Biochemist: The target is a DUF2524 domain-containing protein from Bacillaceae, possibly just one domain of it, and the binder is a nanobody.

Target: MATHKSMDECLGRCENTLEYAQQQYEESAKQEHYNTDGYTDALMRLEDSFNELTVMKNSANDQQRDELDRMKIRVQDLQHAMVVRRR

Starting design: EVQLVESGGGLVQPGGSLRLSCAASGRLSSIFEMGWFRQAPGKGRELVASIFSFAGSTYYPDSVEGRFTISRDNAKRMVYLQMNSLRAEDTAVYYCAAESGRSLTSDAAYWGQGTQVTVSS

Predicted complex (target, then binder):
């Protein structure tokens, strides 16, 4: 039973984090532009976003839960790609 | 921009299978999520499968879980929907959709023209 406002704010923060992390991921593919500090910061922010989504799920109804689950998959998709590439 | 063209729809018996194809062209580098929606007469568009850009994670609602599979071939710029164990309630127009910068919803930025799937004896 999360409010629409709190849900929208949470999803908005996650989208901003995903945009930032995507930039770091794309830049890491260009060796001359690799930024280890930004890459590590992005991974930390993705983990924070995943935890925030998990907390929001605790108060979500069934439809809100589906939306949060899809966002969690989106966060984990990029997180996984970034972890694999970091090696 | 991004252009999407579906194909592969048709008439099939219950229990049968179809594979839908979506050819994508244009600026694909900014697309975060692609997927398939369906719309039965008099109903809204319903997401039936999506695939995410970076690691290829997938999502399916319960109504099609285990029966539908989304996949992609980046070299060919194709997204596919394999539909197995089809039922009468799967009858709908199926649309390929894509979204940049946001989660894929029924208000997605890019849509194909749709391809009809009819499951009937």
């Amino acid at each position: 039973m999360a409010t629409h406002k709190s849900m929208d704010e949470c999803l908005g923060r996650c989208e901003n984090t995903l945009e930032y992390a995507q930039q770091q991921y794309e830049e890491s593919a260009k060796q001359e532009h690799y930024n280890t500090d930004g890459y590590t910061d992005a991974l930390m922010r993705l983990e924070d976003s995943f935890n925030e989504l998990t907390v929001m799920k605790n108060s979500a109804n069934d439809q809100q839960r589906d939306e949060l689950d899809r966002m969690k998959i989106r966060v984990q998709d990029l997180q996984h790609a970034m972890v694999v590439r970091r090696r | 921009e991004v252009q999407l063209v579906e194909s592969g729809g048709g008439l099939v018996q219950p229990g049968g299978s179809l594979r839908l194809s979506c050819a994508a062209s244009g600026r694909l580098s900014s697309i975060f999520e692609m997927g398939w929606f369906r719309q039965a007469p008099g109903k809204g568009r319903e997401l039936v499968a999506s695939i995410f850009s970076f690691a290829g994670s997938t999502y399916y609602p319960d109504s099609v879980e285990g029966r539908f599979t989304i996949s992609r071939d980046n070299a060919k710029r194709m997204v596919y929907l394999q539909m197995n164990s089809l039922r009468a309630e799967d009858t709908a127009v199926y649309y390929c959709a894509a979204e940049s910068g946001r989660s894929l919803t029924s208000d997605a930025a890019y849509w194909g023209q749709g391809t009809q799937v009819t499951v009937s004896s």

How does the nanobody sit?

Structural biologist: Every structure and binding outcome here comes from computation, not experiment. Numbering runs sequentially along each chain, not by an antibody scheme.

The nanobody lies against a helical surface. In CDR2, residues 54 to 57 make backbone hydrogen bonds to the target's Asp77, while Phe52, Phe54 and Tyr59 rest on the surrounding side chains. In CDR1, Glu33 forms a salt bridge with the target's Arg70, which framework Leu47 also touches, and Phe32 meets the target's Gln22 and Arg74. From CDR3, Ser103 and the backbone of Leu104 hydrogen-bond to the target's Arg74 and Arg70, respectively.

Biochemist: What does F32N do in CDR1?

Structural biologist: It is predicted to strengthen binding, and this becomes the best design so far. Phe32 packs against the target's Gln22 and Arg74, whereas the smaller asparagine only grazes Arg74. Since contact is lost, I infer that a bulky ring is a poor fit between these polar side chains.

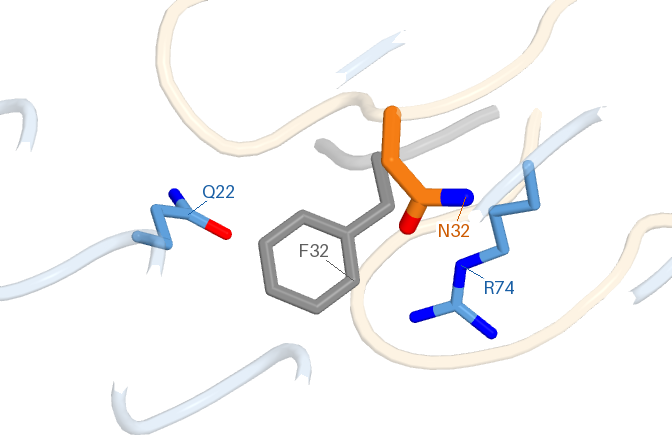
F32N beside the target's Gln22 and Arg74, with the old side chain gray, the new one orange and target residues blue. In every panel, a dashed line is a polar contact in that particular model; only those that persist from model to model count as bonds in the text.

Biochemist: With Asn32 in place, what about A55F in CDR2?

Structural biologist: That design is predicted to bind better, so Phe55 is carried forward too. Like alanine, it makes a backbone hydrogen bond to the target's Asp77 and lies against Asp77 and His80, but the ring also reaches Ala81. It probably buries more of the helix surface while preserving the loop's polar contact.

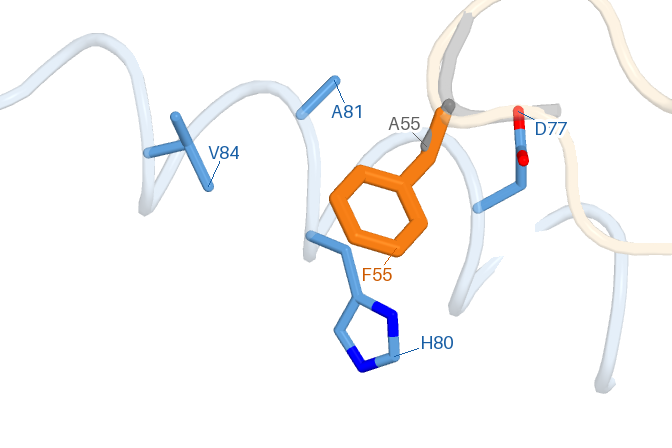
A55F with the target's Asp77, His80, Ala81 and Val84.

Biochemist: How does S29P in CDR1 fare?

Structural biologist: Predicted binding is about the same, and the change is not kept. Ser29 only brushes the target's Glu26, and proline has no lasting contact. Proline restricts the backbone, but that seems to matter little at this edge of the interface.

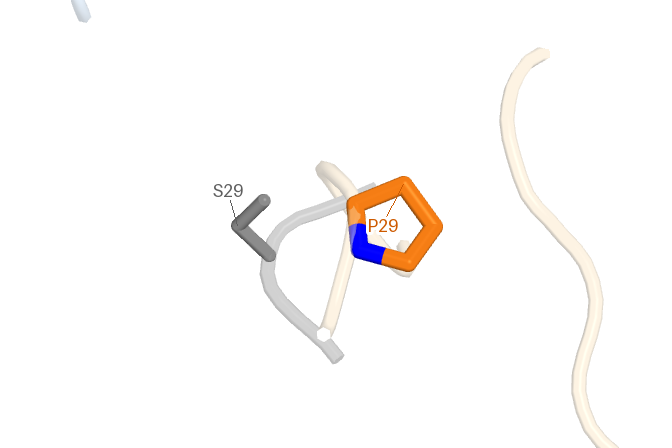
S29P, with no target residue near enough to draw.

Biochemist: And N32Y in CDR1?

Structural biologist: The variant is expected to be a weaker binder, so Asn32 stays. Where asparagine just skims the target's Arg74, tyrosine packs against Gln22 and hydrogen-bonds to it. The extra contacts don't explain the result, though it fits the idea that a ring is too bulky here.

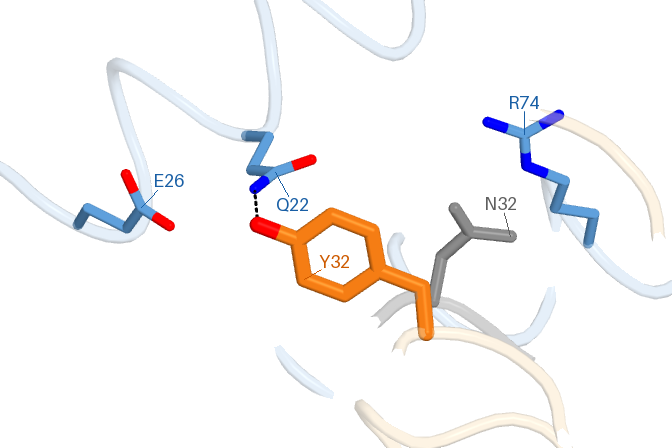
N32Y with the target's Gln22, Glu26 and Arg74.

Biochemist: What happens with R102V in CDR3?

Structural biologist: It is predicted to destabilize the complex and is dropped. Arg102 only lightly touches the target's Glu15 and Arg74. Valine settles against Glu15 and Met71, and its backbone hydrogen-bonds to Arg74, so the contacts alone would suggest a gain. Losing a positive charge near the acidic Glu15 may outweigh them.

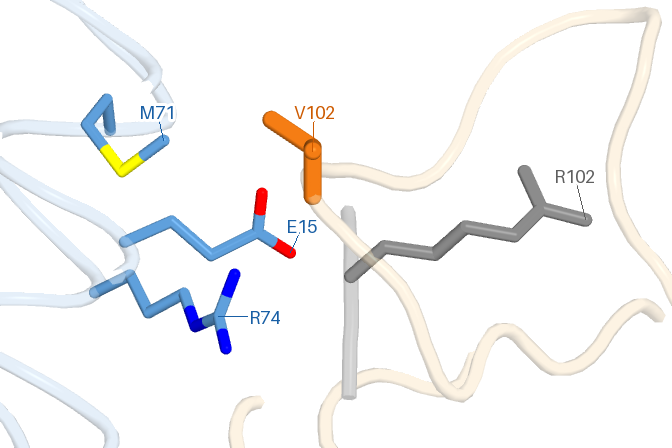
R102V with the target's Glu15, Met71 and Arg74.

Biochemist: What does E33M do in CDR1?

Structural biologist: This design is far less likely to bind, by the model, and Glu33 stays. The glutamate forms a salt bridge with the target's Arg70; with methionine, the nanobody cannot be placed reliably. Methionine has similar reach but no charge, which suggests that the charge pair helps anchor the complex.

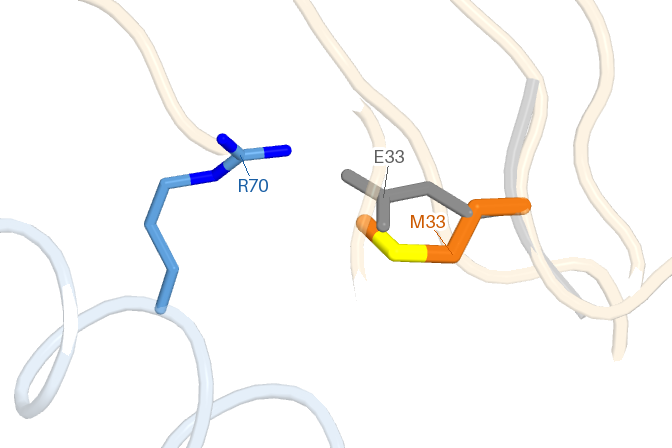
E33M, laid onto the earlier design's pose, with the target's Arg70.

Biochemist: How about F52R in CDR2?

Structural biologist: It is predicted to weaken binding greatly and is discarded. Phe52 lies across the target's Ile73, Arg74 and Asp77, and the arginine variant has no dependable pose. Although arginine could in principle pair with Asp77, it likely loses the ring's nonpolar packing and brings a like charge close to Arg74.

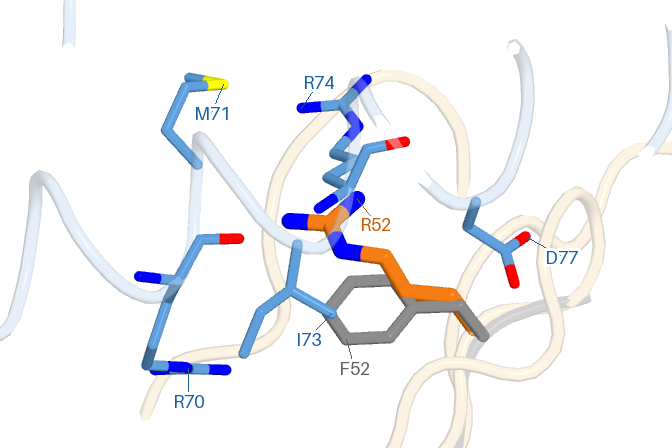
F52R, overlaid on the earlier design's pose, with the target's Arg70, Met71, Ile73, Arg74 and Asp77.

Biochemist: What about N32F, which restores the starting residue with Phe55 now present?

Structural biologist: It is predicted to bind worse than the best design so far, which keeps Asn32. Phenylalanine trades asparagine's faint touch on the target's Arg74 for packing on Gln22, and the binder's Gly101 gains a backbone hydrogen bond to Arg74. Those gains don't account for the outcome. Both aromatics reach Gln22 and both trail asparagine, so a smaller polar residue appears to suit this spot.

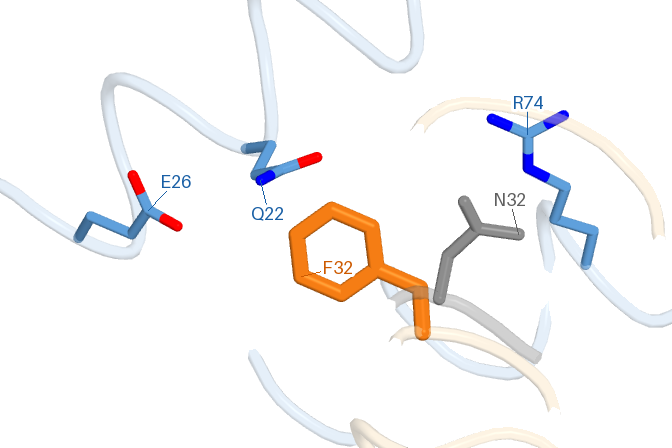
N32F with the target's Gln22, Glu26 and Arg74.

Biochemist: How does S57N in CDR2 compare?

Structural biologist: It is expected to bind about equally well, so Ser57 remains. Either residue sits against the target's Asp77 and hydrogen-bonds to it through both backbone and side chain. An amide can apparently replace the hydroxyl as a donor to that carboxylate.

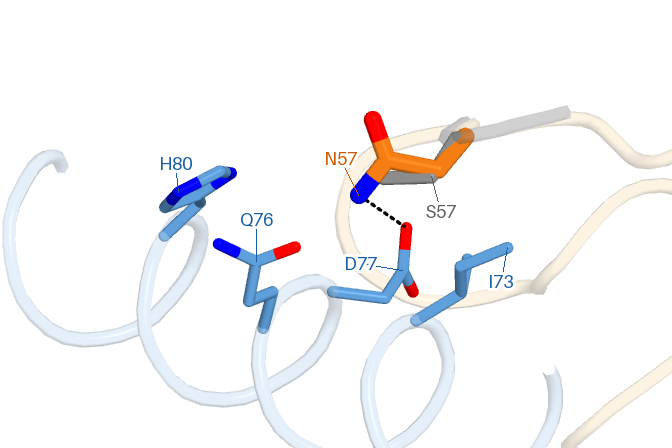
S57N with the target's Ile73, Gln76, Asp77 and His80.

Biochemist: And Y59S, also in CDR2?

Structural biologist: The predicted stability of the complex hardly moves, and Tyr59 stays. Tyrosine rests on the target's Arg70 and Ile73, which serine scarcely reaches. I infer that this packing contributes little, even though the ring is visibly part of the interface.

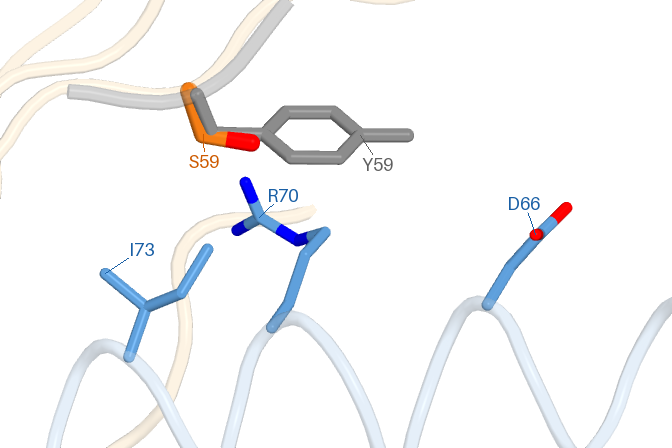
Y59S with the target's Asp66, Arg70 and Ile73.

Biochemist: What comes of F54I in the same loop?

Structural biologist: The result is expected to be a much weaker binder, so Phe54 is retained. Its ring nestles among the target's Gln22, Tyr25, Asp77 and Leu78, and its backbone hydrogen-bonds to Asp77. With isoleucine, no trustworthy arrangement emerges. Hydrophobicity alone seems insufficient, as a shorter, branched side chain probably cannot fill the space a flat ring does.

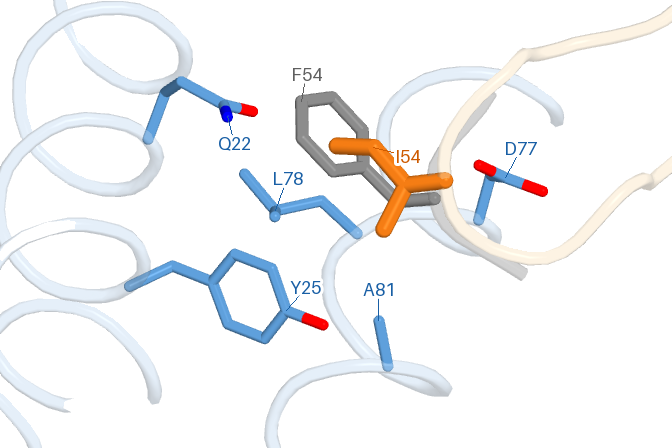
F54I with the target's Gln22, Tyr25, Asp77, Leu78 and Ala81.

Biochemist: What does S29V do in CDR1?

Structural biologist: Binding is predicted to be essentially unchanged, and Ser29 stays. Serine's glancing contact with the target's Glu26 disappears, and valine finds no regular partner. As with proline, the position seems too peripheral to matter much.

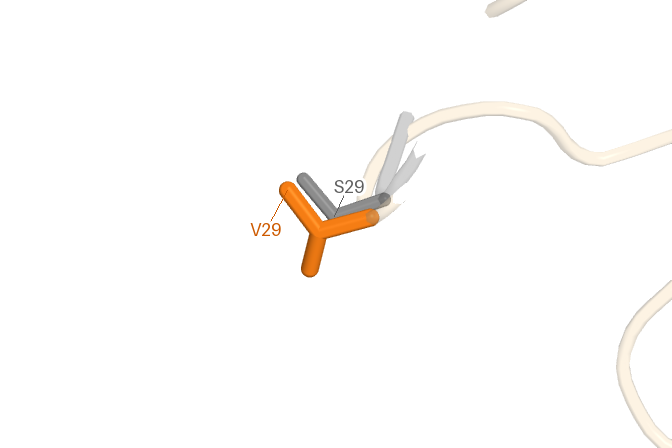
S29V, with no target residue within drawing range.

Biochemist: How does F52E fare in CDR2?

Structural biologist: It is predicted to destabilize the complex severely and is set aside. The ring's packing on the target's Ile73, Arg74 and Asp77 is lost, and the model cannot settle on a pose. Glutamate might repel Asp77, but since both charges do badly here, the simpler inference is that the site needs a large nonpolar surface.

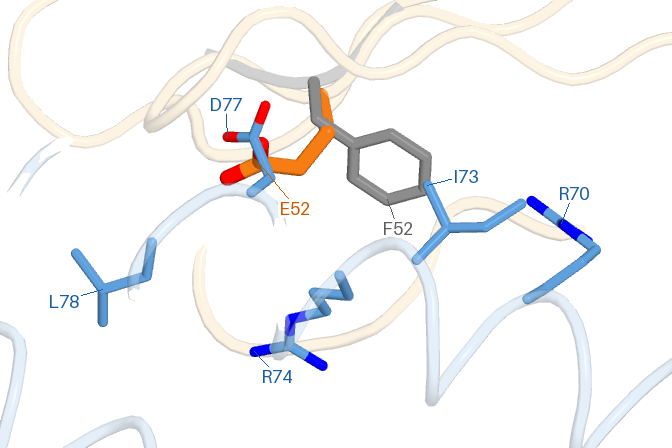
F52E, placed on the earlier design's pose, with the target's Arg70, Ile73, Arg74, Asp77 and Leu78.

Biochemist: And T105S in CDR3?

Structural biologist: By the model, it is about as likely to bind, and Thr105 remains. Neither residue touches the target consistently, so removing a methyl group presumably gives up nothing at the interface.

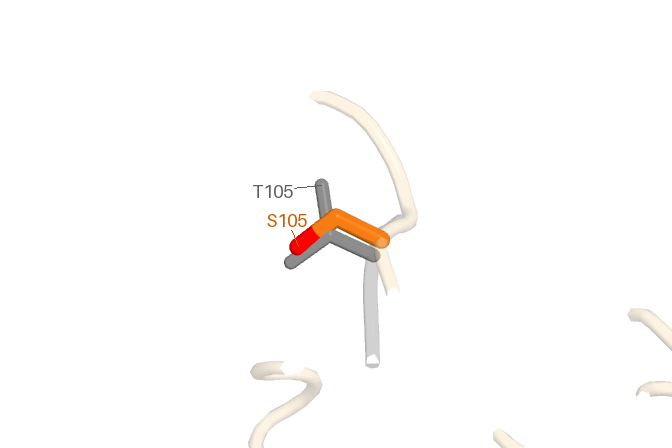
T105S, with no target residue close enough to show.

Biochemist: What about L104R in the same loop?

Structural biologist: It is predicted to stabilize the complex and joins Asn32 and Phe55 in the best design so far. Leu104 offers only a backbone hydrogen bond to the target's Arg70. Arg104 gives that up, packs against the target's Asp8, forms a salt bridge with it and makes a backbone hydrogen bond to Glu15. The binder's Tyr59 also gains contact with the target's Asp69. A long, positive side chain plausibly lets CDR3 engage an acidic patch that leucine leaves unused.

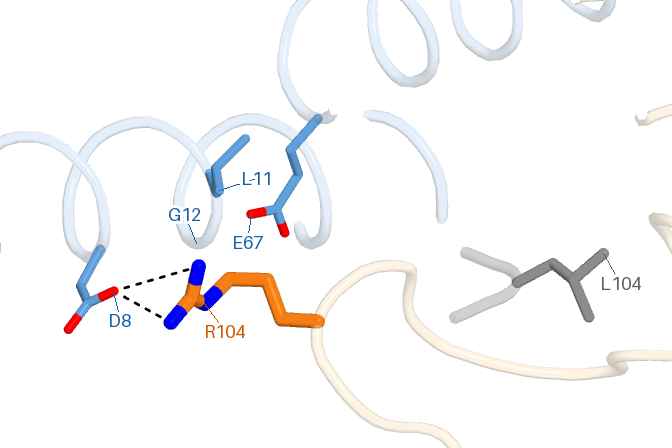
L104R, with the old binder laid onto the new pose, beside the target's Asp8, Leu11, Gly12 and Glu67.

Biochemist: With Arg104 included, what does S53I do in CDR2?

Structural biologist: It is predicted to weaken binding, so Ser53 stays. Both serine and isoleucine only graze the target's Asp77, but the binder's neighboring Phe54 loses its packing on that residue. The bulkier, branched side chain may nudge the loop out of its preferred shape.

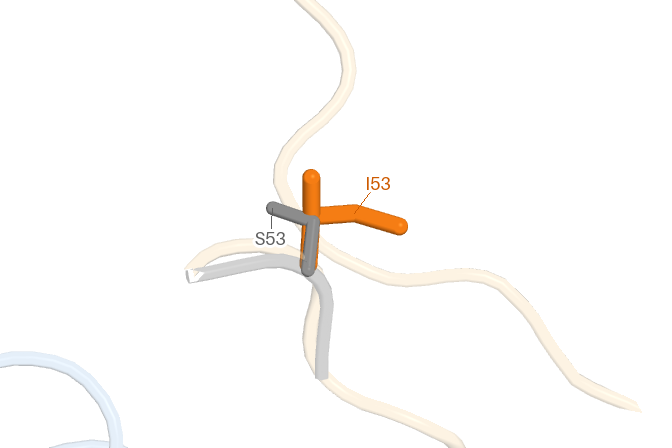
S53I, with no target residue near enough to appear.

Biochemist: How does G101N in CDR3 do?

Structural biologist: It is predicted to bind about as well and is not adopted. Gly101 hydrogen-bonds to the target's Arg74 through its backbone, and asparagine does so through its side chain. Meanwhile the binder's Arg104 loses its backbone bond to the target's Glu15. The loop seems to adjust with no net benefit.

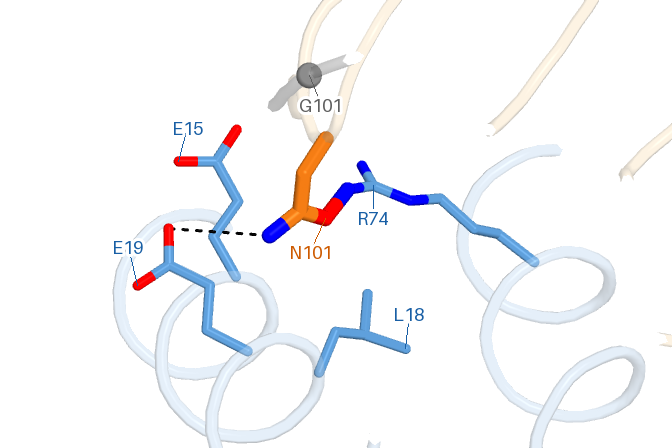
G101N with the target's Glu15, Leu18, Glu19 and Arg74.

Biochemist: Which design is best overall?

Structural biologist: The one carrying F32N, A55F and L104R. It is predicted to bind far better than the starting design, with moderate confidence in the modelled interface.

Final design: EVQLVESGGGLVQPGGSLRLSCAASGRLSSINEMGWFRQAPGKGRELVASIFSFFGSTYYPDSVEGRFTISRDNAKRMVYLQMNSLRAEDTAVYYCAAESGRSRTSDAAYWGQGTQVTVSS

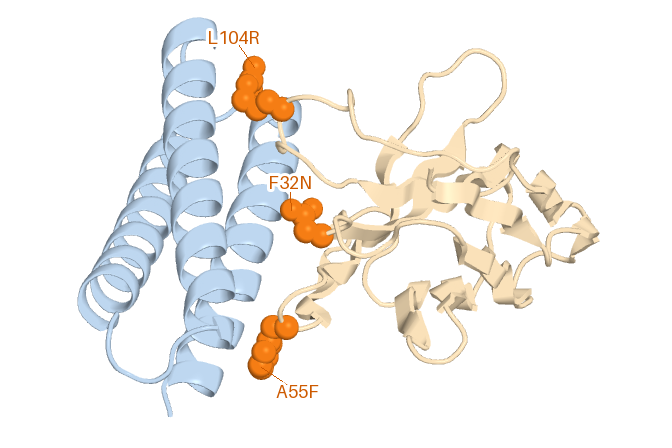
The whole final complex, with the target pale blue, the binder pale orange and side chains that differ from the start as orange spheres.

Biochemist: So what does this target want from a binder?

Structural biologist: The predictions favor an aromatic CDR2 gathered around the target's Asp77, with backbone hydrogen bonds from binder positions 54 to 57. Phe52 covers the target's Ile73 and Arg74, Phe54 fits against Tyr25 and Leu78, and Phe55 extends over His80 and Ala81. Serine or asparagine serves at 57.

They also favor complementary charges: the binder's Glu33 against the target's Arg70, and arginines at 102 and 104, which in the final model form salt bridges with the target's Glu19 and Asp8, respectively. Binder positions 29, 59, 101 and 105 tolerate the changes tried.

On the binder, the predictions argue against charge at 52, isoleucine at 53 or 54, and uncharged replacements such as methionine at 33 or valine at 102. At 32 they prefer asparagine to either aromatic ring, even though the rings touch more of the target.